Engineer: The target is a Pseudomonas alpha/beta hydrolase: MGGVVAMLYARRYRDQVASITSVEGNFSLKDAFWSSSVAKMSAQETEALLADYRANPKAWMERAGVASSQQRLEVAMARLAHQPSSTVQAMARSVLVETVGDDYHDALKAVFSSIPVHLLAGERSRAEWDVPDWAIAQSASVTIMREVGHLMMLEQPQAFAQEIAQTLNQV

The starting minibinder is: MTFKSVEEMIDEIEKLKKEGKKIVVPGPNLPGAPDVAILKATKKKLKNEKLAKKVLKVFEKMSELDAFAVLDID

Structure prediction before any mutation:
């Protein structure tokens, strides 16, 4: 979701953005699988999904390949309680609407041609990230963090912060 | 804070930037799709250790982060 918002913000307010670092941000509906699944749910089904995650936050972390620790478990529990199911569902549907058409792909190409875009992926999750060849070619940098998946900010927060800081200084 | 659309999040970022906010972290938690993007508002180069500490502080509060942060430092 963050990748979609960042790209569309930069498309509209190009003069306000010096660069973007995309951390496995969506290029297509293929990348938005979880959002597509939630968008098809009823309100009751979305609430039940979140209740299930909140009842077993260790299993939620395990789906992302994150080994549990006391600190990670506390962060996961707080994250899973952060938003009501109605907000989660509304945002999943909005992401789907924004990414389904050719307008989104045109916006991505316009942003990549006008400002530096840095791509950051986890080694375990890179293969599932549908990054088109043109985006790799036009990116300002591509970084693969070793031994992390999609939740790389939870697995290695210091290494993640250092990689982000490095991209923020590349213009 | 809750949002109902990507458009509302875009409008909130613009509002906060116009108010002079230096770090903006809008958005809901999508527990199954936590992709992130960092918007840099300034072209100014910043000290890496200071940036890394700011980024760490943002992501330490992952319960309040869904998707991205905006850094507009100096």
């Amino acid at each position: 979701m963050g990748g979609v918002v960042a790209m569309l913000y930069a498309r509209r307010y190009r003069d306000q953005v010096a660069s973007i670092t995309s951390v496995e941000g969506n290029f297509s509906l293929k990348d938005a699988f979880w959002s597509s699944s939630v968008a098809k749910m009823s309100a009751q089904e979305t609430e039940a999904l979140l209740a299930d995650y909140r009842a077993n936050p260790k299993a939620w972390m395990e789906r992302a390949g994150v080994a549990s620790s006391q600190q990670r478990l506390e962060v996961a529990m707080a994250r899973l309680a952060h938003q009501p199911s109605s907000t989660v569902q509304a945002m999943a549907r909005s992401v789907l609407v924004e990414t389904v058409g050719d307008d989104y792909h045109d916006a991505l190409k316009a942003v990549f041609s006008s400002i530096p875009v840095h791509l950051l992926a986890g080694e375990r999750s890179r293969a599932e990230w549908d990054v088109p060849d043109w985006a790799i070619a036009q990116s300002a940098s591509v970084t693969i963090m070793r031994e992390v998946g999609h939740l790389m900010m939870l697995e290695q927060p210091q290494a993640f912060a250092q990689e982000i800081a490095q991209t923020l200084n590349q213009v | 804070m809750t949002f109902k659309s990507v458009e509302e999040m875009i409008d909130e970022i613009e509002k906060l930037k116009k108010e002079g906010k230096k770090i903006v972290v809008p958005g809901p938690n999508l527990p199954g799709a936590p992709d992130v993007a960092i918007l840099k508002a300034t072209k100014k180069k910043l000290k890496n250790e200071k940036l890394a500490k700011k980024v760490l502080k943002v992501f330490e509060k992952m319960s309040e982060l869904d998707a991205f942060a905006v850094l507009d430092i100096d």

How does it sit?

Analyst: The binder's first helix lays V6, M9 and I10 against target V5, L8, Y9 and M91. Its second strand pairs backbones with the target strand running from A18 to V23, while its second helix covers target F160, I164 and L168. Between the first two strands, binder P31 meets target W34, Y53 and W60. All structures and outcomes here are computed, with no experiment behind them.

Engineer: Is the S5H mutant affinity-enhancing, affinity-reducing or neutral?

Analyst: Affinity-reducing in the prediction, so it is dropped. Serine and histidine at this loop position both only graze target M91 and S94. Binder V6, L30 and P31 each lose some packing, so the bulkier ring may disturb the fit indirectly.

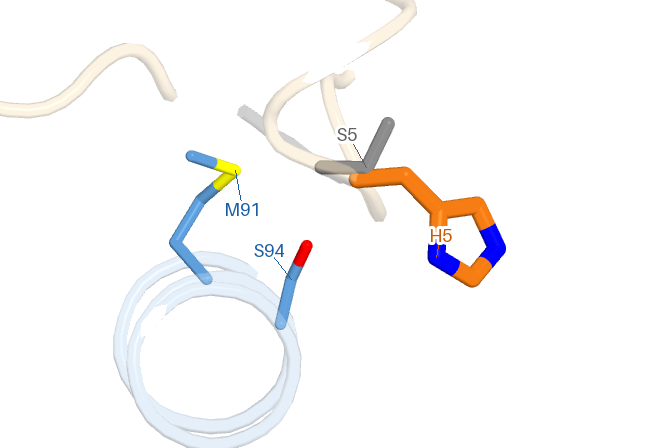
S5H near target M91 and S94, with the old side chain gray, the new one orange and target residues blue. In every panel, a dashed line is a polar contact in that particular model; the text follows the consensus of the predictions, so the two can differ.

Engineer: Does K40R reduce the binder's hold on the target?

Analyst: No, the predicted hold is about the same, and K40 stays. This strand lysine pairs with the backbone of target A18 and S19 and reaches L168, whereas arginine keeps no lasting contact. The contacts don't explain why that costs so little.

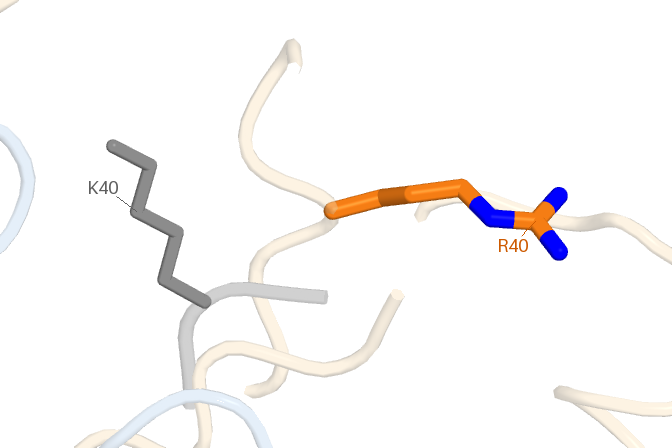
K40R, with the old binder laid onto the new pose and no target residue close enough to draw.

Engineer: Following P31Y, M62D and S63N, how does the binder compare with the running best?

Analyst: It is predicted to bind comparably, so none is kept. Tyrosine retains target W34 but loses proline's contacts with L50, Y53, W60 and L80. In the binder's second helix, position 62 still has no steady partner, while N63 gains a backbone hydrogen bond to target H82, possibly compensating.

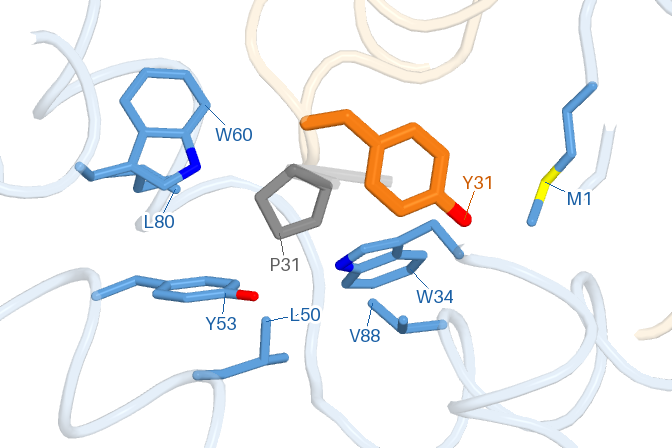
P31Y with target residues including W34, Y53, W60 and L80.

Engineer: Do N29D, G32S and K45W make a weaker binder?

Analyst: Yes, weaker as modelled, and all three loop mutations are discarded. D29 loses asparagine's hydrogen bond to the backbone of target R79. S32 adds a backbone hydrogen bond to target H150, and W45 leans on target N169, but binder P28 and P31 lose packing. No single mutation can be blamed.

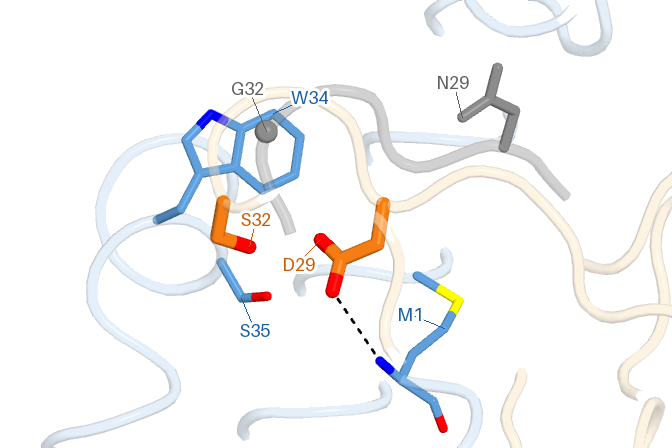
N29D and G32S near target M1, W34 and S35, with the old binder laid onto the new pose.

Engineer: How would you classify N29R, I38V and K45R together?

Analyst: Neutral for predicted affinity, so the starting design stands. R29 lets go of target R79, while R45 hydrogen-bonds to the backbone of target N169. The shorter V38 preserves strand pairing and contact with target I164 but stops packing against T21. Gains and losses may cancel.

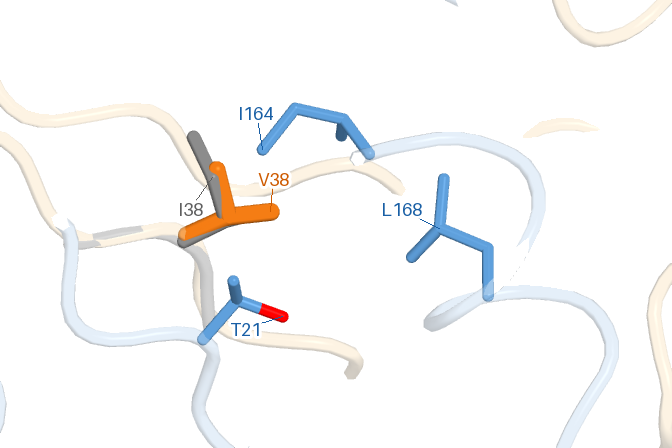
I38V beside target T21, I164 and L168.

Engineer: Does L71F loosen the hold?

Analyst: No, the computed hold is essentially unaffected, and leucine stays. From the third strand it only brushes target L168, and phenylalanine finds no steady contact, which suggests a peripheral position.

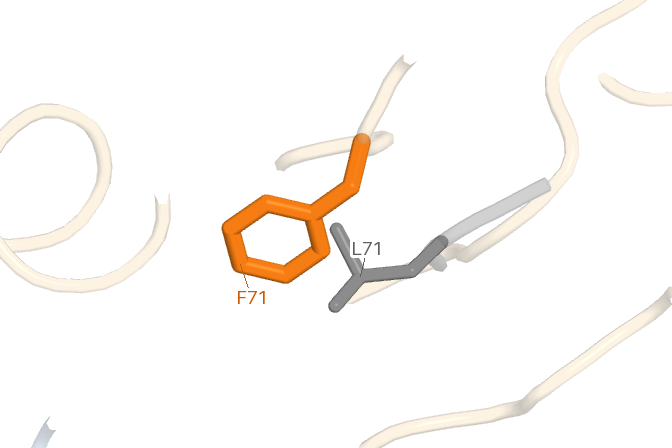
L71F, with the old binder laid onto the new pose and no target residue within drawing range.

Engineer: After T2E, S5T and P34G, how does binding compare?

Analyst: It is predicted to be better, and this becomes the running best. Where T2 hardly reached the target, E2 rests on P84 and hydrogen-bonds to T87. Position 5 still skims target M91 and S94. G34 trades proline's packing against target H150 and L151 for a backbone hydrogen bond to H150. Glycine's flexibility may help the loop settle, but the individual effects aren't separated.

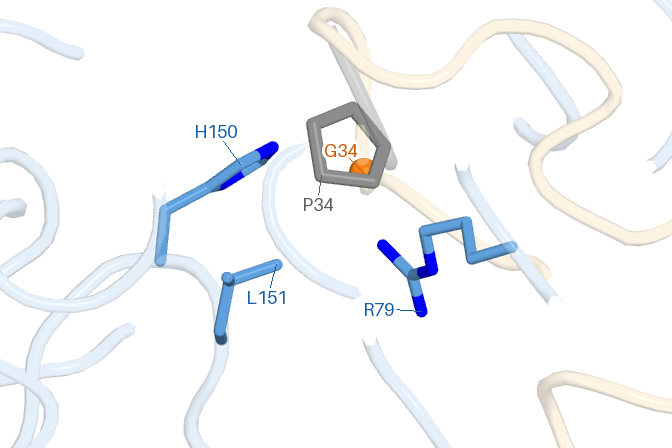
P34G with target R79, H150 and L151.

Engineer: Is the binder weaker with A41F, L46E and N48E?

Analyst: Stronger, in fact, by prediction, and all three carry forward. Just past the second strand, F41 packs against target Y9 and V17, where alanine offered little. E46 retains the backbone hydrogen bond to target N169. In the second helix, position 48 moves from target N169 to A165 and Q166, hydrogen-bonding to the latter. Both the added nonpolar packing and that bond could contribute.

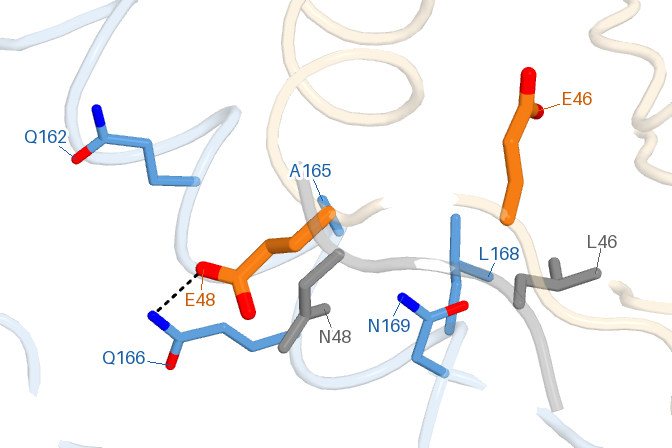
N48E and L46E near target Q162, A165, Q166, L168 and N169.

Engineer: Do E2S, E46S and E48N enhance affinity, reduce it or neither?

Analyst: Neither, as computed, so the glutamates stay. S2 loses the hydrogen bond to target T87, S46 keeps its backbone bond, and N48 returns to target N169. This hints that the glutamates are dispensable and that F41 matters more in the previous gain, though no mutant isolates it.

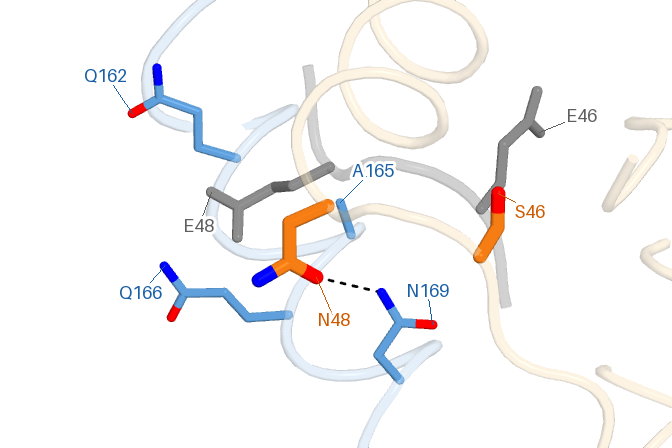
E48N and E46S near target Q162, A165, Q166 and N169.

Engineer: Does L56F reduce the hold?

Analyst: No, the expected hold is much the same, and L56 remains. Both side chains lie against target P157 and Q158 from the second helix, so the larger ring apparently finds nothing more to cover.

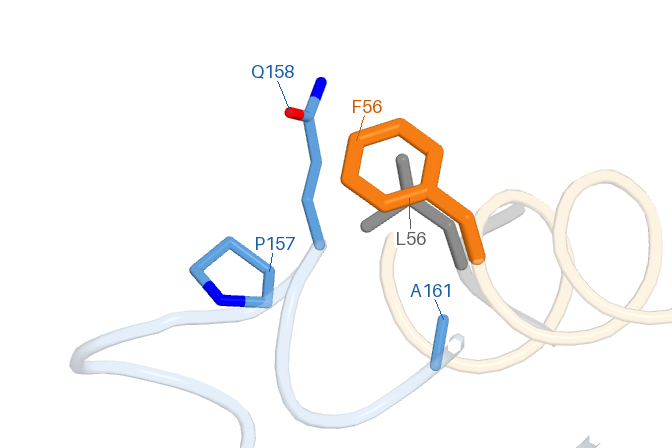
L56F beside target P157, Q158 and A161.

Engineer: With A37V, how does the binder compare with the running best?

Analyst: It is predicted to bind far worse, so alanine stays. A37 sits within the pairing strand, lightly touching target G2, G3, A6 and I20 through S22. Valine makes no stable contact, and binder I23 and P26 lose their packing in the first strand. The space is probably too tight for a branched side chain.

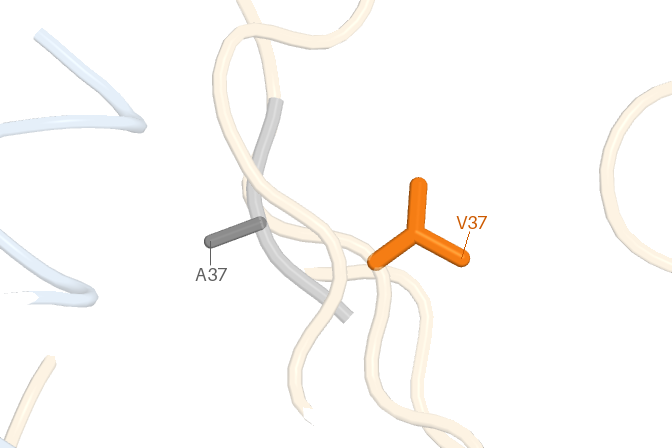
A37V, with the old binder laid onto the new pose and no target residue near enough to show.

Engineer: Does E46Y weaken the binder?

Analyst: Not weaker, just equivalent in the prediction, and it isn't adopted. Tyrosine makes the same backbone hydrogen bond to target N169 as leucine, glutamate and serine, so the side chain in this loop seems to matter little.

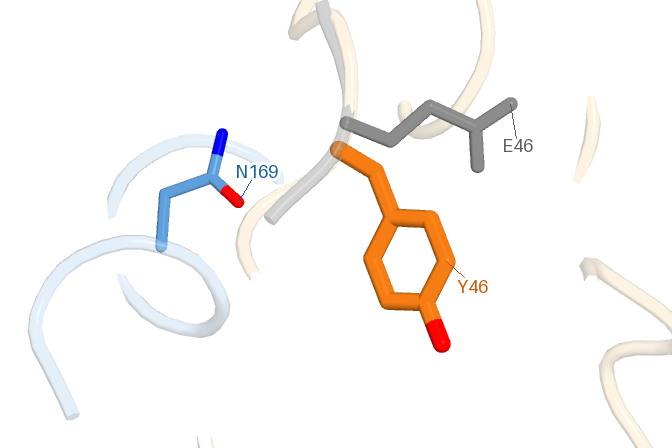
E46Y beside target N169.

Engineer: How is G34Y classified?

Analyst: Neutral in modelled affinity, leaving G34 in place. Tyrosine replaces the backbone hydrogen bond to target H150 with packing against W60, H150 and L151. That looks like an even trade, and argues that this loop doesn't require glycine's flexibility.

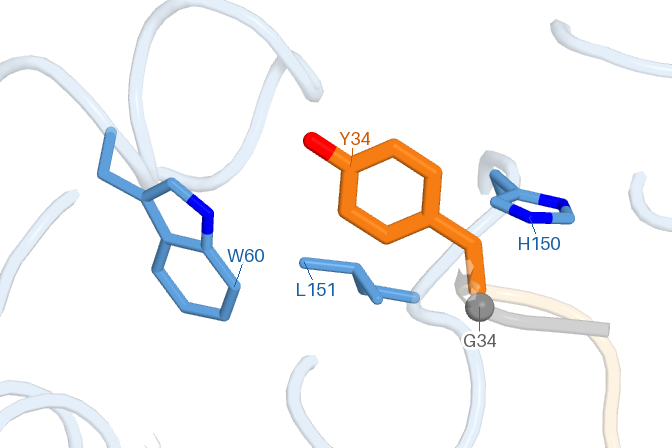
G34Y with target W60, H150 and L151.

Engineer: Does P26V lessen the hold?

Analyst: No, the predicted hold becomes firmer, making this the running best. In the first strand, valine keeps proline's contacts with target G2 and V5 but loses A6. Elsewhere, binder K4 gains packing against target T87 and a backbone hydrogen bond with M91. The local contacts don't explain the gain, but valine suits a strand and restores a backbone NH, so it may seat the binder better.

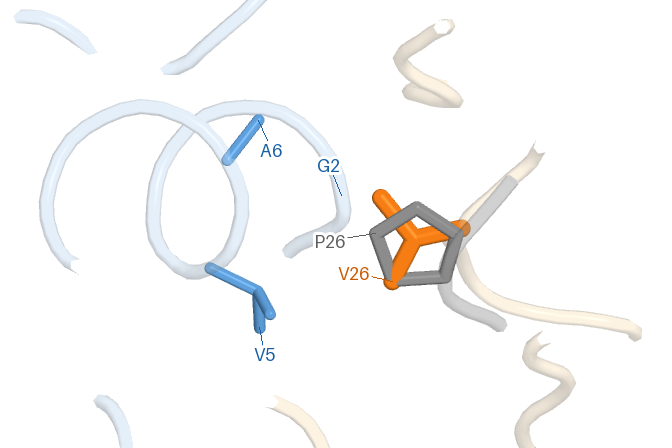
P26V beside target G2, V5 and A6.

Engineer: Following K17A, how does binding compare?

Analyst: It is predicted to be comparable, and K17 is retained. Alanine gives up lysine's hydrogen bond and packing with target Q16, while binder E14 shifts its hydrogen bond from target Y9 to Y13. This polar contact from the first helix appears optional.

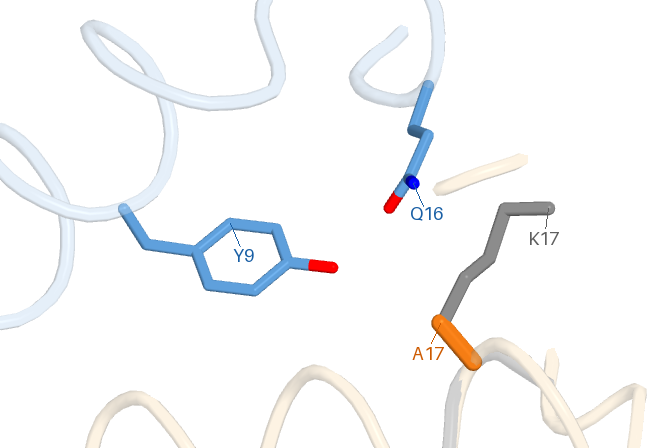
K17A near target Y9 and Q16.

Engineer: Which design is best overall?

Analyst: The one carrying T2E, S5T, P26V, P34G, A41F, L46E and N48E. It is predicted to bind far better than the start, with a confidently modelled interface: MEFKTVEEMIDEIEKLKKEGKKIVVVGPNLPGAGDVAILKFTKKKEKEEKLAKKVLKVFEKMSELDAFAVLDID

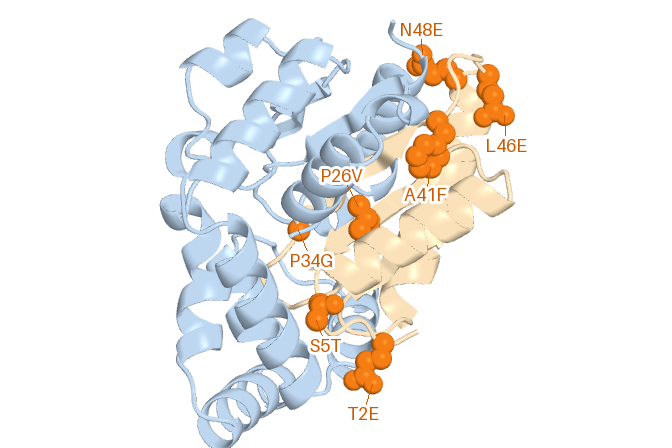
The final complex, with the target pale blue, the binder pale orange and side chains that differ from the start as orange spheres.

Engineer: What does this target want from a binder?

Analyst: The predictions favor a paired strand flanked by nonpolar packing. Binder V36, I38 and K40 supply the backbone pairing. Binder V6, M9, I10, L39 and the aromatic F41 cover the patch around target V5 and Y9, while binder L51, V55 and F59 meet the target helix bearing F160, I164 and L168. Many of these are never varied, so their importance is inferred from contacts.

On the binder, the predictions prefer valine to proline at 26 and a small alanine at 37. They tolerate glycine or tyrosine at 34, diverse side chains at 46, and leucine or phenylalanine at 56. They disfavor histidine at 5, the combination of N29D, G32S and K45W, and above all valine at 37, where light contacts seem to mean little spare room.